The target was a bacterial regulatory protein of the ArsR family, from Pseudomonadota. Its site combined several helices with a pair of strands and the turn between them, and the binder was an antibody Fv.

Target sequence: MKLANIIDFQKALGDETRIRILMVIYQHQLCLCHLAHIFKLANSTLSKHLDILRRNGFIHKRKQGRFHYFYFNSAYQQQLNWLFDILADDEIIQSDQKLVKQLIAQELEHLPEIHAKENIL

Starting Fv: VH: QVQLVQSGAEVKKPGASVKVSCKGSGYIFTIGYMHWVRQAPGQRLEWIGEIDPIDGEAKYNQKFKGRVTLTVDISASTAYMELSSLRSEDTAVYYCARSPPLILLGLSLYIWGQGTLVTVSS VL: DVVMTQSPLSLPVTPGEPASISCRSSQSLLGDGGISDLNWYLQKPGQSPQLLIYGASYRASGVPDRFSGSGSGTDFTLKISRVEAEDVGVYYCMQDHEDPLTFGQGTKVEIK

Co-folded model of the target and the binder:
Amino acid sequence: MKLANIIDFQKALGDETRIRILMVIYQHQLCLCHLAHIFKLANSTLSKHLDILRRNGFIHKRKQGRFHYFYFNSAYQQQLNWLFDILADDEIIQSDQKLVKQLIAQELEHLPEIHAKENIL
Amino acid sequence: QVQLVQSGAEVKKPGASVKVSCKGSGYIFTIGYMHWVRQAPGQRLEWIGEIDPIDGEAKYNQKFKGRVTLTVDISASTAYMELSSLRSEDTAVYYCARSPPLILLGLSLYIWGQGTLVTVSS
Amino acid sequence: DVVMTQSPLSLPVTPGEPASISCRSSQSLLGDGGISDLNWYLQKPGQSPQLLIYGASYRASGVPDRFSGSGSGTDFTLKISRVEAEDVGVYYCMQDHEDPLTFGQGTKVEIK
Repeated sequence: MKLANIIDFQKALGDETRIRILMVIYQHQLCLCHLAHIFKLANSTLSKHLDILRRNGFIHKRKQGRFHYFYFNSAYQQQLNWLFDILADDEIIQSDQKLVKQLIAQELEHLPEIHAKENIL
Repeated sequence: QVQLVQSGAEVKKPGASVKVSCKGSGYIFTIGYMHWVRQAPGQRLEWIGEIDPIDGEAKYNQKFKGRVTLTVDISASTAYMELSSLRSEDTAVYYCARSPPLILLGLSLYIWGQGTLVTVSS
Repeated sequence: DVVMTQSPLSLPVTPGEPASISCRSSQSLLGDGGISDLNWYLQKPGQSPQLLIYGASYRASGVPDRFSGSGSGTDFTLKISRVEAEDVGVYYCMQDHEDPLTFGQGTKVEIK
């Protein structure tokens, strides 16, 4: 990794919202509407954060049907283990994880007819 | 318990406008897209457009762009489709339908409203 | 626009017999996740359409296992292993890969 890349890498992580998004996407593949619901942010604001994370290689995007899903770039696992370990017990990060679990459970409750999808997961 | 309930049948004259409502219940209204699809008598289903409830951003089938407007009222969990400059060939059943994103693979047009007959006659 | 072509357009069946419906798209429907963006719907007489199959081969919840979907890319098939009287109606394939979303012509399945 060259000096300019390390600077861009650090700048991408120098934002509370981007770290929180990264920690959520680290464990779950989510669409923009999920993230908007969790963080209570406008689509334009979220898109800017996600573009910064994508441009720097922290996350990828895939299109399937009508939706774009964001997921963690596993090639960065080793470079980010220190961050994940440091933040494991952070109260804000734990609260975000709880909201994600609640959203997923509520979505499945509202859509009980997705048994084939659950088998994939 | 997930439901989409549409407004009642309408009879319109050529050149008028119609506004059809679609009220969602039993799910988080801002999760997923709301679509509009029509079916003229004896014809295939035809997609009109979709709207993202979060920011009201809509995409339209180019056939209808300029005559159709999609909107949402999040506080009422209701989507609207307005079609202007009506012609006799716009006589059809108009459906709303929801596409939930789910975690890995979304369902397209999974839950449908009951349909709204719009009749355009002079 | 992506053109969806169904065959046959009319399918008279005897209850208990298998049925097969073909759908072809004018371009590949393969998504980034390796799943084809192809869906099957049944519209029973006087009803709204209902989702049967999504992602080419996944049954929607509550859909009987006598319905199965197969295919990838541009060629897709819906099969009913043993047709029942309640299966009558019009079957549509639909692609959600490209704007605008487009449906096939429909296949009318009826008891002969």

Residues are numbered sequentially along each chain; those of the antibody are marked VH or VL, and unmarked ones belong to the target. All structures and changes in binding were computed, and none was measured. Each mutant was built on and compared with the working design, the best Fv up to that point.

For the VH I31->T + VH P100->Y mutant, the interface was predicted to bind far worse. VH I31 had rested against C33, H34, H37 and L103, while VH P100 grazed F67. The mutant could not be placed reliably, so lost hydrophobic packing and a less constrained CDR-H3 were only possible explanations.

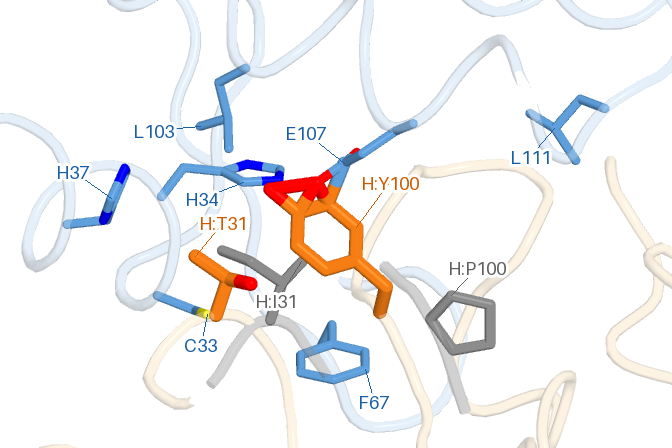
VH I31->T + VH P100->Y near H34, H37 and F67, with old side chains in gray, new ones in orange and target residues in blue. In every panel, a dashed line is a polar contact in that particular model; a bond that most other predictions lack is treated as absent in the text.

The change VL Y54->T + VL R59->K left the modelled hold about as tight as before. Neither original residue had a steady partner, and the new ones only brushed I114 and, for VL K59, E113.

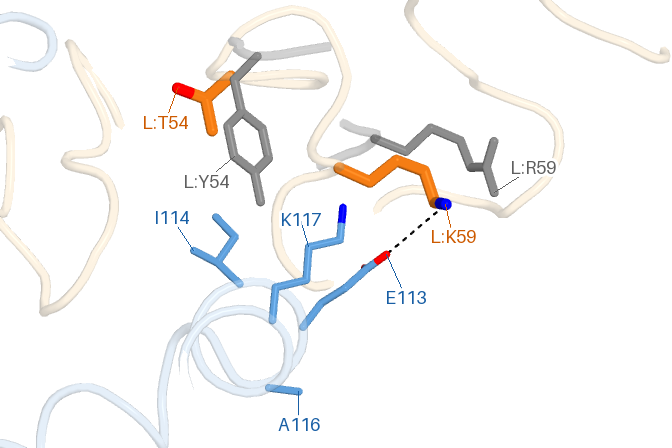
VL Y54->T + VL R59->K near E113 and I114.

Predicted binding after VH L102->F + VH L104->R was stronger, and this mutant became the working design. VH F102 kept the leucine's contact with L111 and exchanged I114 for E107. VH R104 gave up packing against Q29 and L121 but formed a main-chain hydrogen bond with Q29. Between them, VH I103 gained contacts with L30 and E107, suggesting that the loop tip had resettled as a whole.

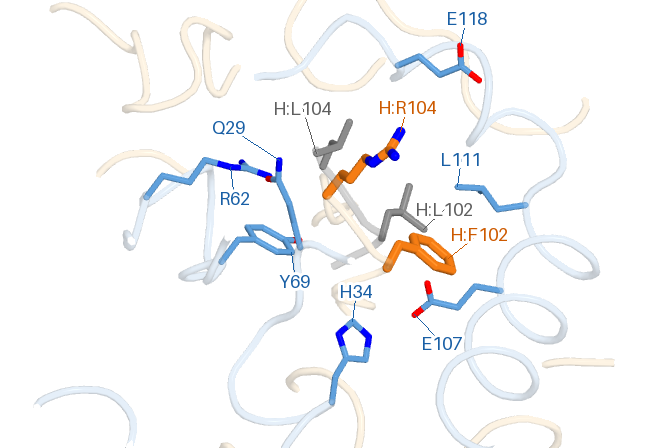
VH L102->F + VH L104->R near Q29, E107 and L111.

With VH P101->W + VH Y110->L, the interface was expected to bind far worse. The tryptophan lost the proline's contact with C31, and its backbone bonded to H34 instead of Y69. Although VH L110 lay more firmly against H110, three CDR-H1 contacts, with H34, H37 and R66, disappeared. The bulky indole may have displaced that neighbouring loop.

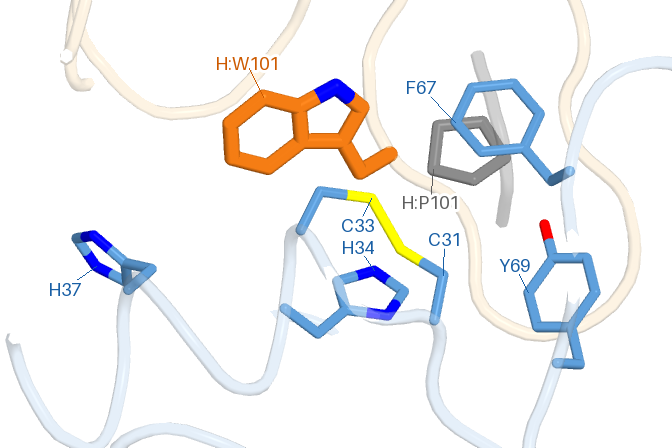
VH P101->W near C31, C33, H34 and F67.

The replacements VH I54->H + VH L109->Y tightened the computed hold and were carried forward. VH I54 had lain against C33, whereas the histidine met A36 and hydrogen-bonded to the L41 backbone. VH L109 had lacked a stable contact, whereas the tyrosine lay against L111 and bonded to the H110 backbone. Both rings carry polar groups that the aliphatic residues lacked, which plausibly outweighed several contacts lost elsewhere in CDR-H3, though their shares could not be separated.

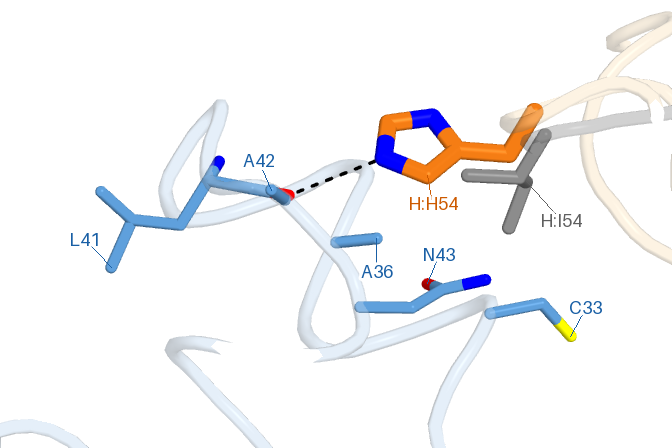
VH I54->H near C33, A36 and L41.

After VL D32->G + VL E98->T, predicted binding was about the same. Glycine lost the aspartate's packing against R62 and K63 and its side-chain hydrogen bond, but retained the main-chain bond to K63. VL T98, like the glutamate, only skimmed R66. Neither acidic side chain appeared essential.

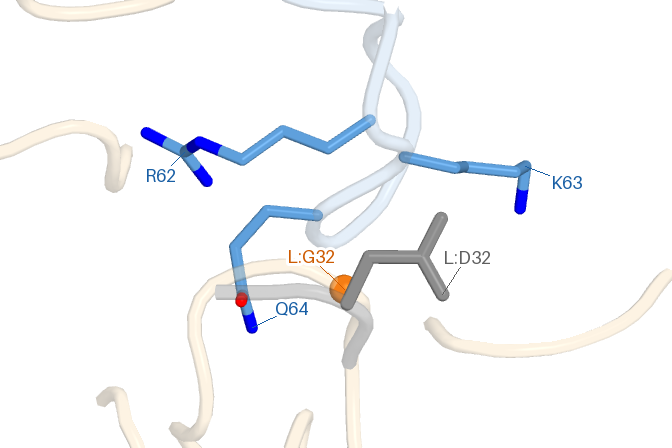
VL D32->G near R62 and K63.

The VL G31->Y + VL D96->W mutant was predicted to bind far worse. VL G31 had sat at the edge of K63 and Q64, and VL D96 against R66. No dependable model of the complex emerged, but two large aromatic groups may have crowded the target's turn.

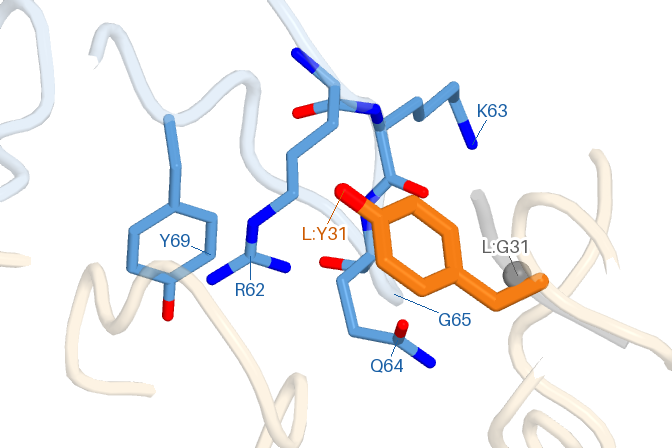
VL G31->Y, overlaid on the earlier design's pose, near K63 and Q64.

Introducing VH S99->T + VL D32->E neither tightened nor loosened the modelled hold appreciably. Threonine turned a glancing contact with F67 into packing, and glutamate reproduced the aspartate's interactions with R62 and K63, while VL D96 lost its packing against R66. The working design was retained.

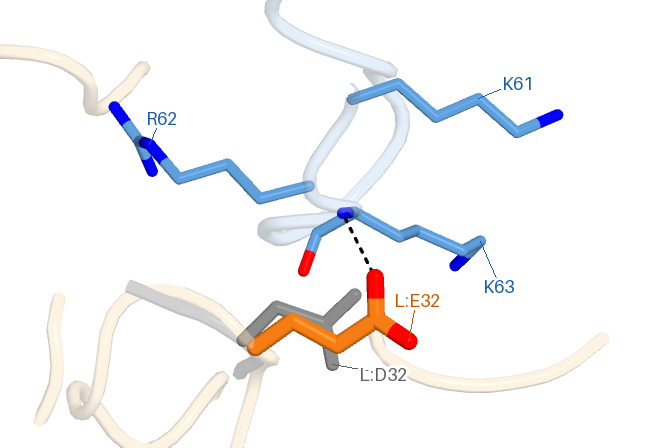
VL D32->E near K61, R62 and K63.

Computed binding after VH I31->W + VH H35->R was far weaker. VH I31 had packed against H34, H37 and L103, and VH H35 had just reached R66. With the mutant's placement uncertain, an oversized tryptophan and repulsion between the new arginine and R66 remained conjectures.

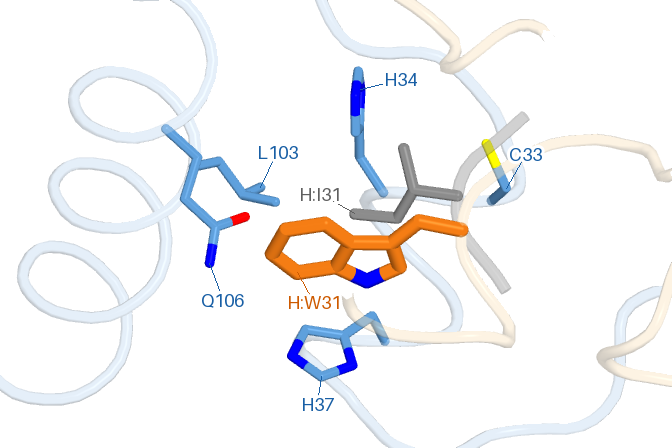
VH I31->W near H34, H37 and L103.

For VH F102->L + VH R104->L, the interface was predicted to bind better, giving a new working design. VH L102 kept the phenylalanine's contacts with E107 and L111. VH R104 had by now shifted to touch I104 and form a salt bridge with E118; leucine gave up that bridge and nestled among the hydrophobic I104, L108 and I114. This reversed an earlier favourable pair of replacements, which suggested that the preference at the loop tip had changed once VH H54 and VH Y109 were present.

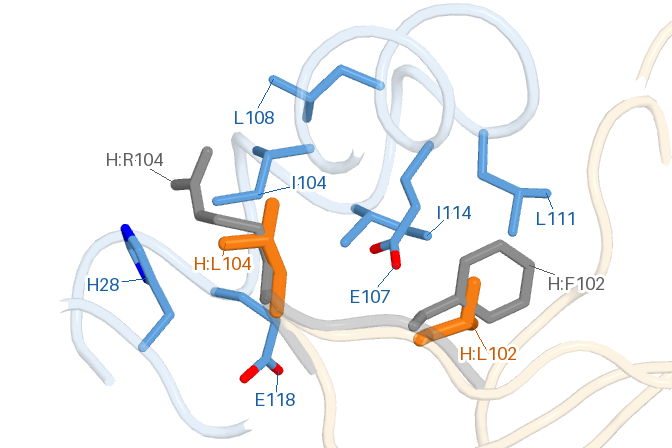
VH F102->L + VH R104->L near I104, L108, L111 and I114.

The change VH S108->Y + VL S61->T made the predicted hold far looser. The tyrosine added Q64 and G65 to the serine's contact with F67. VL T61 exchanged a backbone hydrogen bond to E113 for contacts with H110 and P112. These contacts did not explain so large a loss.

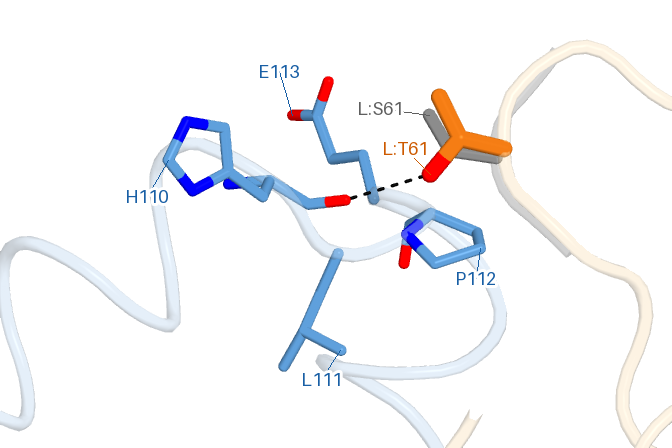
VL S61->T near H110, P112 and E113.

Binding after VL I35->V + VL D37->Y was expected to be weaker. Both original residues had hydrogen-bonded to Q64; valine made no lasting contact, and tyrosine leaned on Q64 without the bond, although it still bonded to the G65 backbone. VH L107 also lost its contacts with Q64 and Y69. New hydrogen bonds elsewhere apparently did not make up for the disturbed network around Q64.

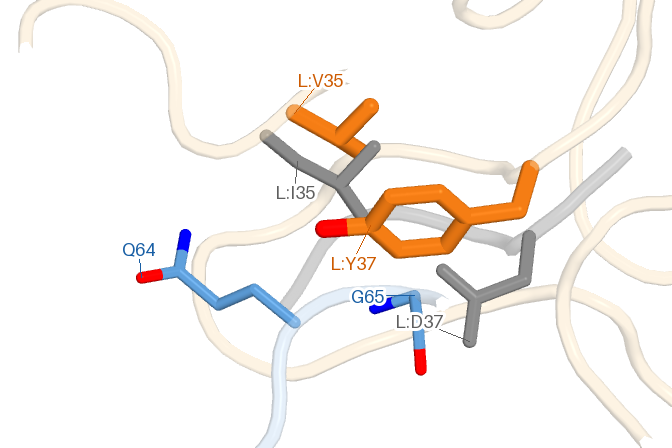
VL I35->V + VL D37->Y near Q64 and G65.

The VH H54->N + VH L102->S mutant was modelled as binding much the same and was not adopted. Asparagine lost the histidine's bond to L41 and only grazed C33, A36 and N43. Serine traded packing against E107 and L111 for a hydrogen bond to E107. Either both positions were tolerant or the effects cancelled.

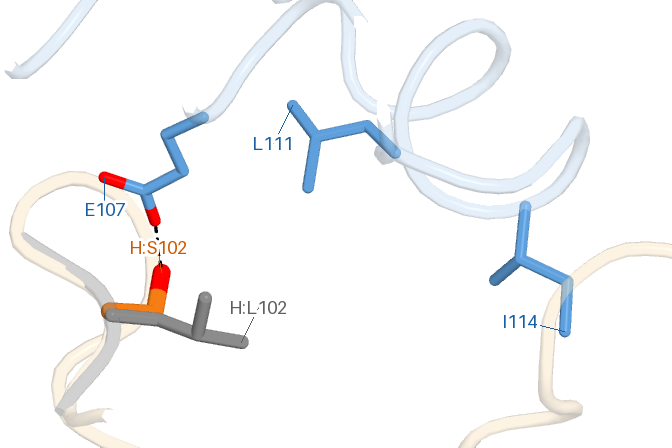
VH L102->S near E107 and L111.

Under VH Y109->I + VL D37->T, the computed hold became far looser. VH Y109 had lain against L111, and VL D37 had bonded to Q64 and the G65 backbone. The shorter, branched replacements may have fallen short of these partners, but no trustworthy structure was available to show it.

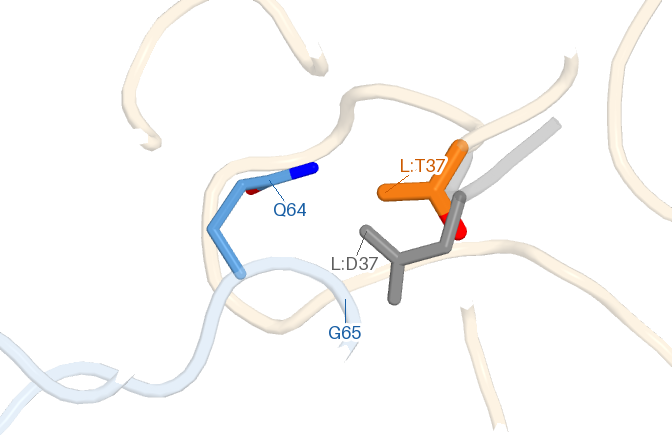
VL D37->T near Q64 and G65.

The best design overall was the one produced by VH F102->L + VH R104->L. It differed from the starting Fv only by VH I54->H + VH L109->Y, yet was predicted to bind far better.

Final Fv: VH: QVQLVQSGAEVKKPGASVKVSCKGSGYIFTIGYMHWVRQAPGQRLEWIGEIDPHDGEAKYNQKFKGRVTLTVDISASTAYMELSSLRSEDTAVYYCARSPPLILLGLSYYIWGQGTLVTVSS VL: DVVMTQSPLSLPVTPGEPASISCRSSQSLLGDGGISDLNWYLQKPGQSPQLLIYGASYRASGVPDRFSGSGSGTDFTLKISRVEAEDVGVYYCMQDHEDPLTFGQGTKVEIK

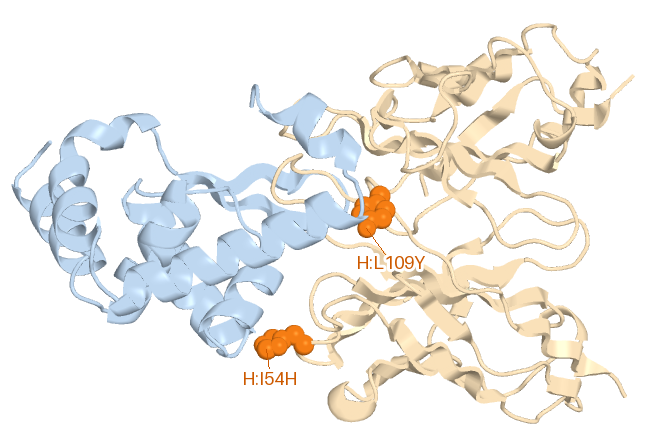
The final complex, with the target in pale blue, the Fv in pale orange and side chains that differ from the start as orange spheres.

Taken together, the predictions favoured compact hydrophobic residues against the target's helices: VH I31 and VH P101 around H34, and VH I103 and VH L104 around I104. They also favoured a pair of rings with polar groups, VH H54 beside A36 and L41, and VH Y109 beside L111. The turn was held largely by polar interactions, with VL D37 bonding to Q64 and G65, and VH E50 and VL D99, neither of them varied, forming salt bridges with R66. VL position 32 accepted glycine or glutamate, both of which kept the main-chain bond to K63. The changes to avoid, each tested only as part of a pair, were replacing VH I31 or VL D37, shortening VH Y109, and introducing large aromatics at VH P100, VH P101, VH S108, VL G31 or VL D96.